Engineer: The target is the polymerase beta nucleotidyltransferase domain-containing protein from Dissulfurispira thermophila.

Target sequence: MPDKVDIFRHMKDNLSSAEIPAEIVAVYLYGSALEGRLRGDSDIDIAILPSPNVAEDDVLRLISIMEDIVTKKAKEIGLNNKVSVFNLKGRLVSVLLQYSVISNGSLIYELQQLRPYRRAFENYVKSEYFDFIPYYRELTEIRHGKAEV

Starting minibinder: DSEKERKLKRLKHLYRFAYQFFKELVILVKEILDKGEITEEDFKEFFDLLLDILDILRIIIREFRELIGGDDPDPDPPEFDDEFFDFFRFPQ

Structure prediction before any mutation:
Amino acid sequence: MPDKVDIFRHMKDNLSSAEIPAEIVAVYLYGSALEGRLRGDSDIDIAILPSPNVAEDDVLRLISIMEDIVTKKAKEIGLNNKVSVFNLKGRLVSVLLQYSVISNGSLIYELQQLRPYRRAFENYVKSEYFDFIPYYRELTEIRHGKAEV
Amino acid sequence: DSEKERKLKRLKHLYRFAYQFFKELVILVKEILDKGEITEEDFKEFFDLLLDILDILRIIIREFRELIGGDDPDPDPPEFDDEFFDFFRFPQ
Repeated sequence: MPDKVDIFRHMKDNLSSAEIPAEIVAVYLYGSALEGRLRGDSDIDIAILPSPNVAEDDVLRLISIMEDIVTKKAKEIGLNNKVSVFNLKGRLVSVLLQYSVISNGSLIYELQQLRPYRRAFENYVKSEYFDFIPYYRELTEIRHGKAEV
Repeated sequence: DSEKERKLKRLKHLYRFAYQFFKELVILVKEILDKGEITEEDFKEFFDLLLDILDILRIIIREFRELIGGDDPDPDPPEFDDEFFDFFRFPQ
């Protein structure tokens, strides 16, 4: 019956600051789990937003901790899917992935005292995404032929 | 200066896209190896990803040449300082 359980609501209701490291400002659920089409071989896709002063090397520990936490919470509703966590501020994370998480994903946890930082990060990503999109569409015109946009 | 900042930002986004497509290519190869066969659809997807990566790399090279002085037949070597390398990090 995992298909009938809203993994989003379960995660949102059951993630708390008591369990989540203080260095994590926000946690997002995205991908197939959010769409309610999670299959047995699908990943539970999670993105984290670290606080401003966390070094990228230190984020690997936070990723591991969050993988364990989300795995435990998924098992509470009968889901044994692999959990995939990534750093939303990672050096190699594309603005397309960042925008997709922010716009198509769902916020399942936030540290309320750093909400202004999270909102600023989201606005920065949106600004960068919309500045970049016309240029990127021009790139795809080169390989795919003509674009009229 | 403003144009230089715009080109560096574009290079950052392009670099991250190339890495994302490369990761997708690696995943596809692992899936093919796991199933032990390659279909025509797998070949098409592989080459589509490869062509996307090559297109992005070609444009990265063009933008980088323009950034460091593309009109000079014998340009001086660029000076790469800590500020240049910090540009390829996410601003805090």

All structures and binding effects here are computed predictions, not measurements.

In the first round, D55I replaces a binder aspartate in helix 2 that forms a salt bridge with target Arg143. How is predicted binding affected?

Analyst: Positively, so this becomes the parent, the design that further mutations build on. Ile55 packs against target Leu139, Ile142 and Arg143. The pose shifts: binder Asp48 pairs with Arg143, Phe17 reaches Leu139, and Ile59 trades Leu139 for Glu138. Isoleucine probably covers this hydrophobic patch better than a charged group can.

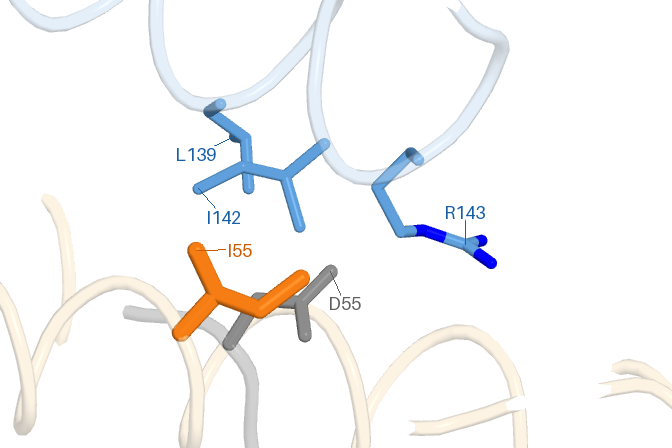
D55I beside target Leu139, Ile142 and Arg143, with the old side chain gray, the new one orange and target residues blue. The close-ups each come from a single predicted structure, whose polar contacts are dashed; the discussion ignores those that don't recur across predictions.

Engineer: Next is L14Y+L51G. Leu14, in helix 1, touches target Phe132 and Tyr135, while Leu51 touches target Arg143. Say whether this raises predicted binding.

Analyst: It doesn't; it lowers it sharply, with no reliable pose. Glycine removes a packing side chain and may loosen helix 2, but the two effects can't be separated.

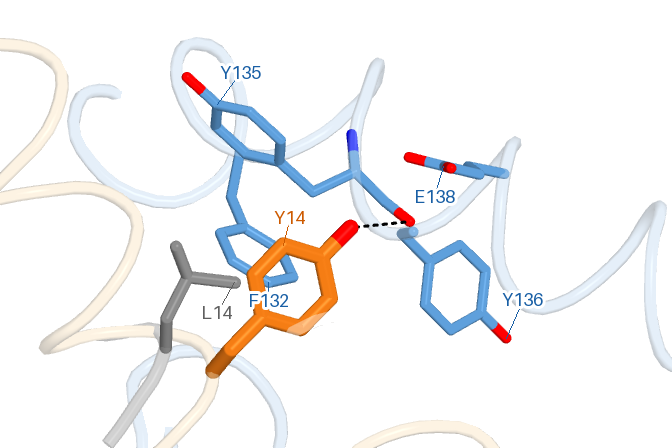
L14Y with target Phe132, Tyr135, Tyr136 and Glu138.

Engineer: L14Q+Y19L+R62M changes Leu14 again, along with Tyr19, which rests on target Leu92, and Arg62, which pairs with target Glu138. True or false: it's predicted to bind less tightly than the parent.

Analyst: True, far less tightly, and its placement is uncertain. A polar group against the target's aromatic rings could be costly, as could the missing salt bridge.

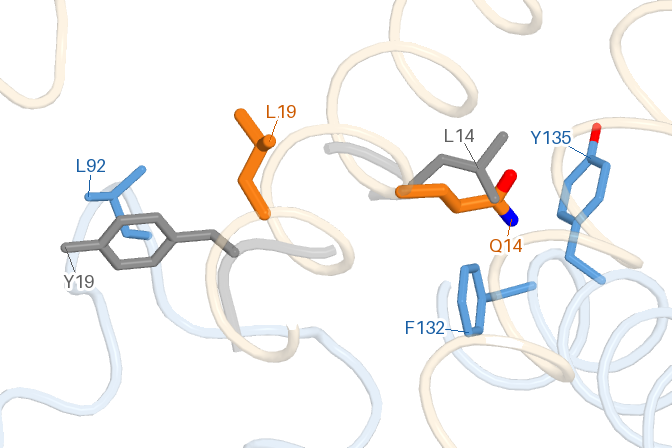
L14Q and Y19L with target Leu92, Phe132 and Tyr135.

Engineer: K12F+R89S+Q92N alters one position in helix 1 and two in the binder's tail, none in steady contact with the target. What's the predicted binding outcome?

Analyst: An improvement, and all three carry forward. The new residues make no lasting contact either, so the interface doesn't explain it.

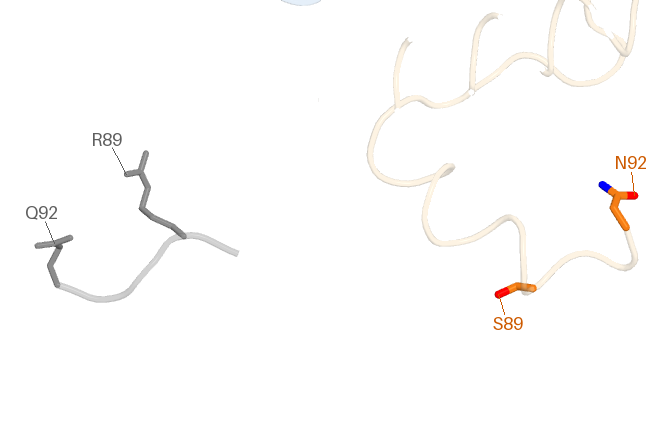
R89S and Q92N, with no target residue close enough to draw.

Engineer: L14Y+R62H revisits the leucine on target Phe132 and Tyr135 and the arginine paired with Glu138. Does it strengthen predicted binding?

Analyst: No, binding stays about the same, so the parent stands. In a shifted pose, Tyr14 touches Tyr135 and hydrogen-bonds to Glu138, which His62 leaves. Binder Arg16 replaces Lys9 in pairing with target Glu128. Gains and losses may cancel, and tyrosine at 14 is evidently tolerable in this setting.

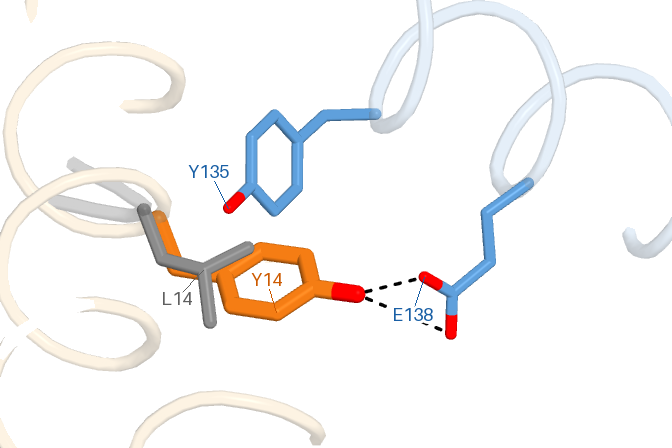
L14Y with target Tyr135 and Glu138.

Engineer: In R6Q+I59L, Arg6 only grazes target Asp131, while Ile59 lies against target Tyr135 and Glu138. How does predicted binding respond?

Analyst: Very negatively, with no dependable pose. Leucine's different branching may fit poorly, or Arg6's charge may matter more than its faint contact suggests.

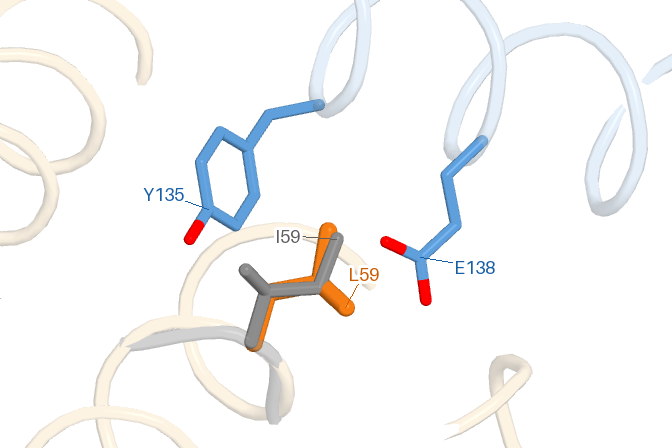
I59L with target Tyr135 and Glu138.

Engineer: I56F+E63W changes two helix 2 residues: Ile56 touches target Leu139, and Glu63 hydrogen-bonds to target Tyr135. Say whether predicted binding rises.

Analyst: It doesn't; it falls steeply, and the binder has no clear placement. The large rings may crowd the interface, and tryptophan can't accept Glu63's hydrogen bond.

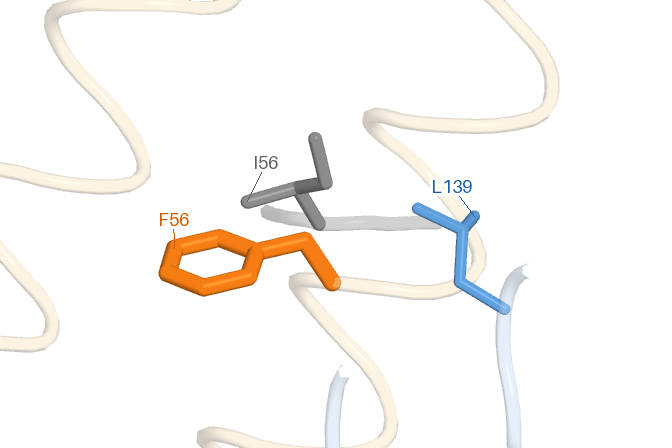
I56F with target Leu139.

Engineer: I56V+F85L trims that same isoleucine and replaces Phe85, a helix 3 residue with no steady target contact. True or false: modelled binding is weaker than the parent's.

Analyst: False; it's tighter, and this is the new parent. Val56 lets go of target Leu139, Leu85 brushes target Ile142, and binder Asp52 packs less against Arg143. Smaller side chains might let the helices settle, but these contacts explain little.

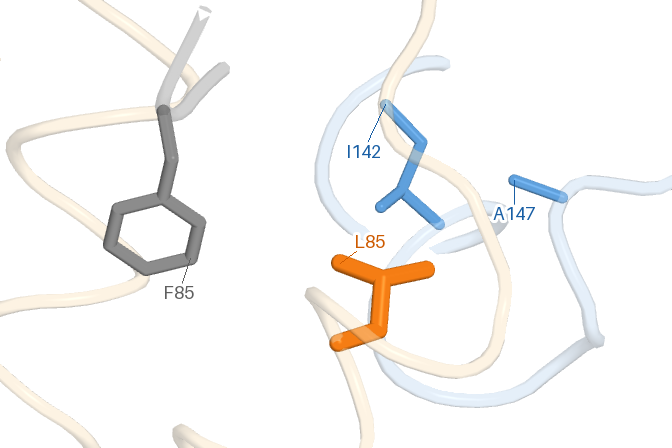
F85L with target Ile142 and Ala147.

Engineer: Now R6L+R16F. Arg6 grazes target Asp131. Arg16 hydrogen-bonds to the backbone of target Arg91 and lies along Leu92, Val93 and Ser94. What's the expected binding outcome?

Analyst: A large reduction, with no trustworthy pose. Phenylalanine can't donate a hydrogen bond to that loop, a plausible cause, though Arg6 is gone too.

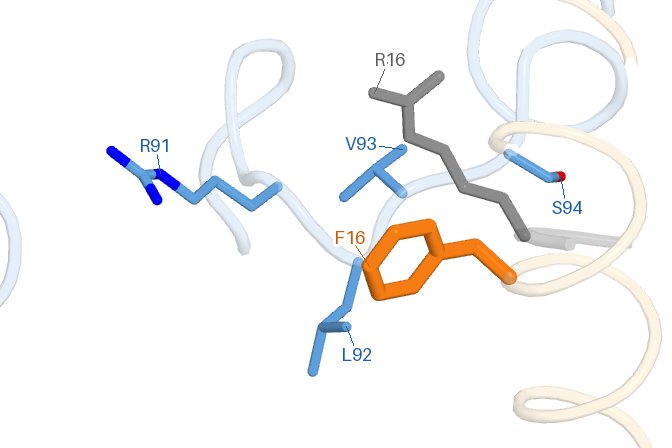
R16F with target Arg91, Leu92, Val93 and Ser94.

Engineer: L14R+F17I+D82N replaces Leu14, on target Phe132 and Tyr135; Phe17, on target Leu96, Phe132, Tyr136 and Leu139; and Asp82, which has no steady contact. Is binding predicted to strengthen?

Analyst: No, it gets much weaker, and the pose is unresolved. Arginine would put charge into a hydrophobic patch, and isoleucine's branching near the backbone may fit badly.

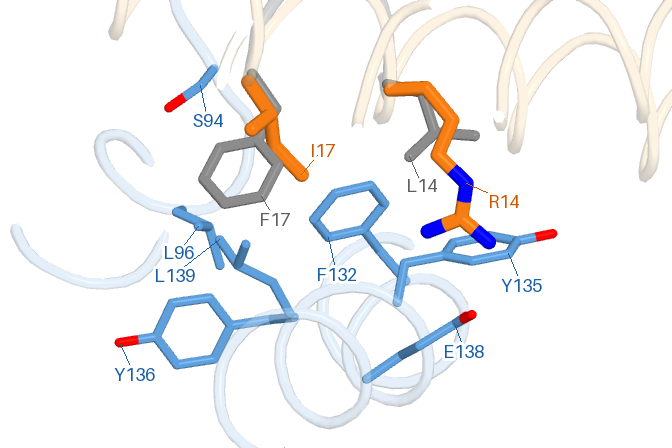
F17I and L14R with target Leu96, Phe132, Tyr135, Tyr136 and Leu139.

Engineer: R10Q+F17L changes that phenylalanine along with Arg10, which pairs with target Asp131 and touches Tyr135. How is computed binding affected?

Analyst: Positively, and both join the parent. Gln10 gives up the salt bridge and packs on target Phe132 and Tyr135. Leu17 keeps Leu96 and Phe132 but loses Tyr136 and Leu139. Helix 1 may sit more comfortably, though neither mutation can take the credit alone.

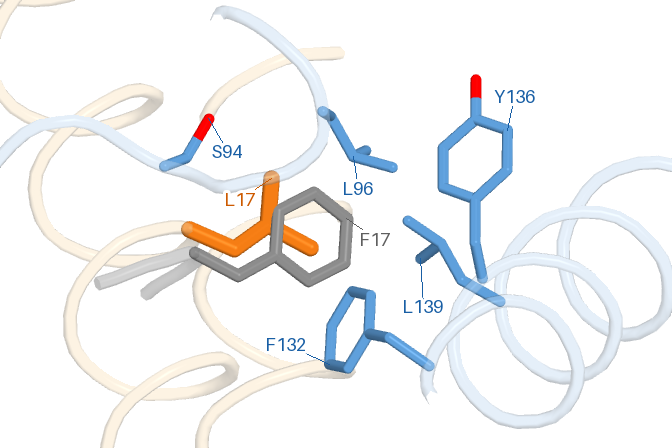
F17L with target Ser94, Leu96, Phe132, Tyr136 and Leu139.

Engineer: In H13Y+R16Q, His13 touches target Val95 and Phe132 and hydrogen-bonds to Glu128, while Arg16 holds the target's Arg91 loop. Say whether this raises predicted binding.

Analyst: It doesn't; it lowers it. Gln16 preserves the loop contacts, and Tyr13 keeps Glu128 and Phe132 but loses Val95. That lost packing or the missing positive charge may be responsible.

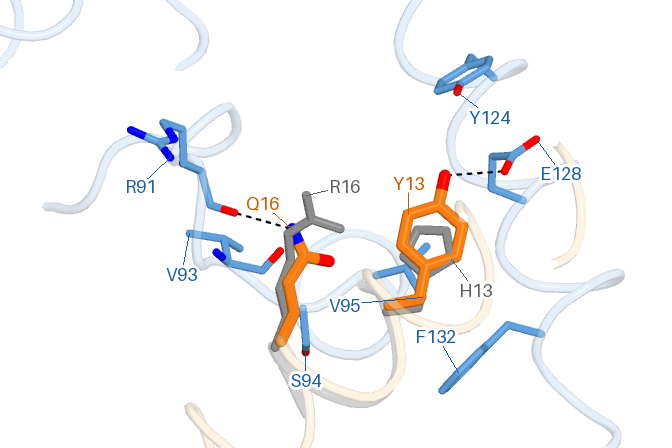
R16Q and H13Y with target Arg91, Ser94, Val95, Glu128 and Phe132.

Engineer: D72G changes a binder loop residue with no steady target contact. True or false: the variant is expected to bind less tightly.

Analyst: False; binding is roughly equal, and the mutation isn't kept. Gly72 doesn't engage the target either, and loops often accommodate glycine.

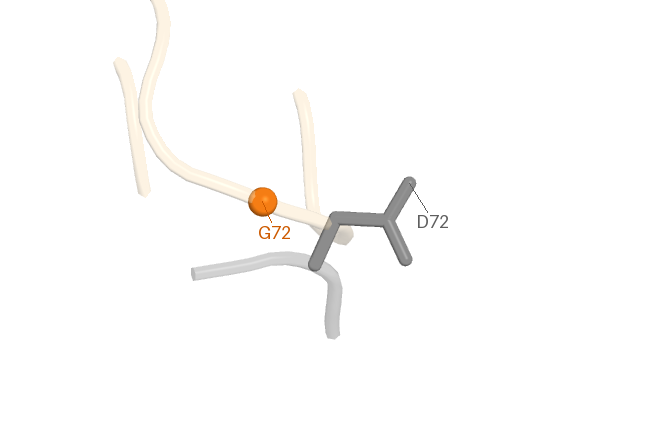
D72G, with no target residue close enough to draw.

Engineer: For Y19V+D52E+L67I, Tyr19 rests on target Leu92, Asp52 pairs with target Arg143, and Leu67 has no steady contact. What's the predicted binding outcome?

Analyst: A reduction. Val19 and Glu52 keep those partners, and binder His13 and Val56 even add packing on target Glu128 and Leu139, respectively. The contacts don't explain the drop, though valine's weak preference for helices might contribute.

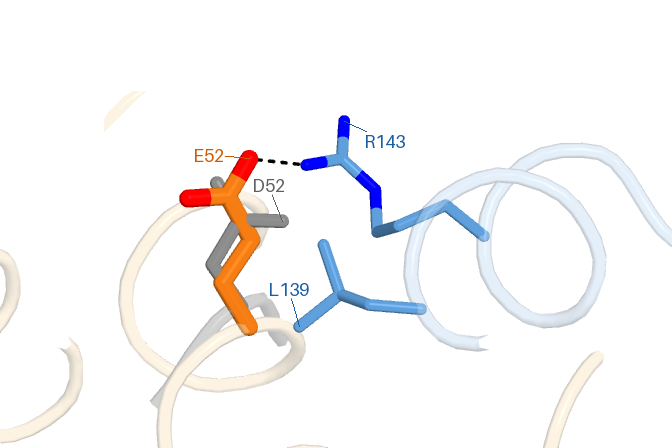
D52E with target Leu139 and Arg143.

Engineer: L57I swaps a helix 2 residue that doesn't steadily touch the target. Does it strengthen modelled binding?

Analyst: No, binding stays about the same, and Leu57 remains. Ile57 also stays off the target, and the similar side chain presumably disturbs little.

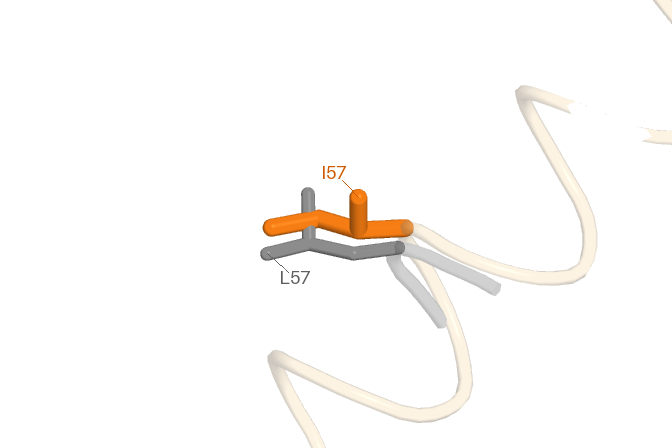
L57I, with no target residue close enough to draw.

Engineer: K44N removes a charge earlier in helix 2, also without a steady target partner. How is predicted binding affected?

Analyst: It isn't, really, so the parent is unchanged. Asn44 finds no partner either, suggesting that this charge contributes little.

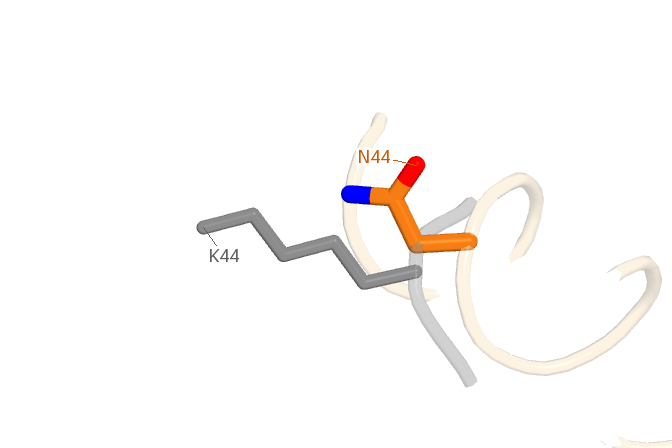
K44N, with no target residue close enough to draw.

Engineer: I55L+E63M changes Ile55, on target Leu139, Ile142 and Arg143, and Glu63, hydrogen-bonded to target Tyr135. Say whether predicted binding rises.

Analyst: It doesn't; it drops heavily. Leu55 keeps its partners, but Met63 touches Tyr135 without the hydrogen bond. Binder Leu14 and Ile59 lose Tyr135, and Phe21 loses target Leu139 while Val56 gains it. Glu63 may organize the packing around Tyr135, although Leu55 could share the blame.

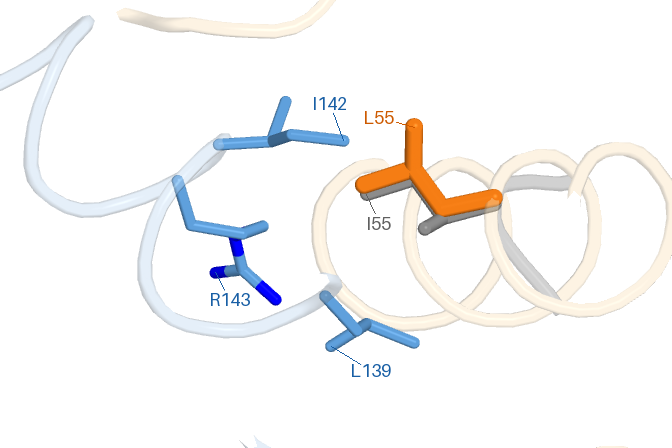
I55L with target Leu139, Ile142 and Arg143.

Engineer: Q20M+F21M replaces Gln20, hydrogen-bonded to target Ser94, and Phe21, against target Leu139. True or false: predicted binding is weaker than the parent's.

Analyst: True. Met20 touches Ser94 without a hydrogen bond, and Met21 hardly reaches Leu139. Binder Tyr15 also loses target Leu92. These losses probably outweigh Asp52's added packing on target Leu139 and Arg143.

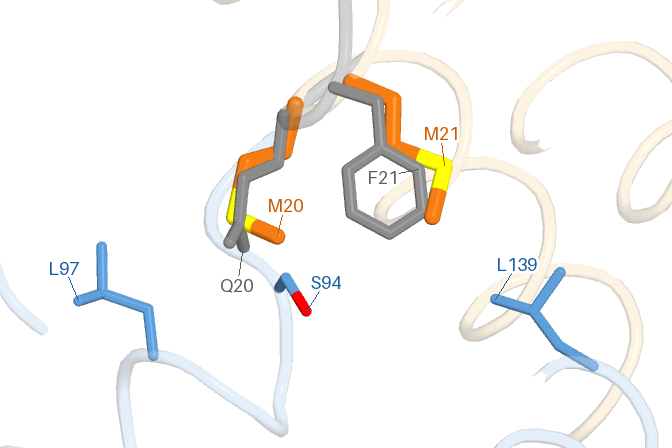
Q20M and F21M with target Ser94, Leu97 and Leu139.

Engineer: Which design comes out best?

Analyst: The one carrying R10Q+K12F+F17L+D55I+I56V+F85L+R89S+Q92N. It's predicted to bind far better than the start, with a confidently modelled interface.

Final sequence: DSEKERKLKQLFHLYRLAYQFFKELVILVKEILDKGEITEEDFKEFFDLLLDILIVLRIIIREFRELIGGDDPDPDPPEFDDEFLDFFSFPN

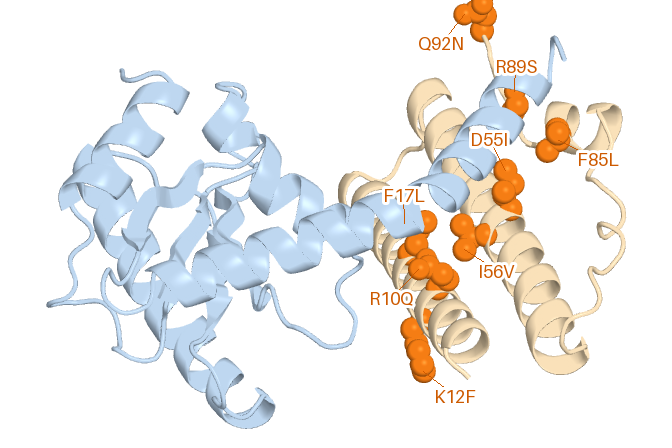
The final complex, with the target pale blue, the binder pale orange and side chains that differ from the start as orange spheres.

Engineer: What does this target want from a binder?

Analyst: The predictions favor a hydrophobic center. Binder Leu14 and Leu17 cover target Phe132 and, respectively, Tyr135 and Leu96. Phe21, Ile55 and Leu85 cover the stretch around target Leu139 and Ile142, while Ile59 lies on Tyr135. Isoleucine in place of aspartate at 55 is the only gain traced to a single mutation.

Around that center, they favor matched polar partners. Binder Lys9 and His13 meet target Glu128, Arg16 bonds to the Arg91 backbone, and Gln20 to Ser94. Binder Asp48 and Asp52 pair with target Arg143, Arg62 with Glu138, and Glu63 bonds to Tyr135. Neutral glutamine serves at 10, and binder Tyr15 and Tyr19 rest on target Leu92.

They disfavor variants with glutamine or arginine at 14, glycine at 51, a bulky ring at 56, or hydrophobic replacements at 6, 16, 20 and 63. Even swapping isoleucine for leucine at 55 or 59 calls for care. All of those came with other mutations, so each warning is an inference.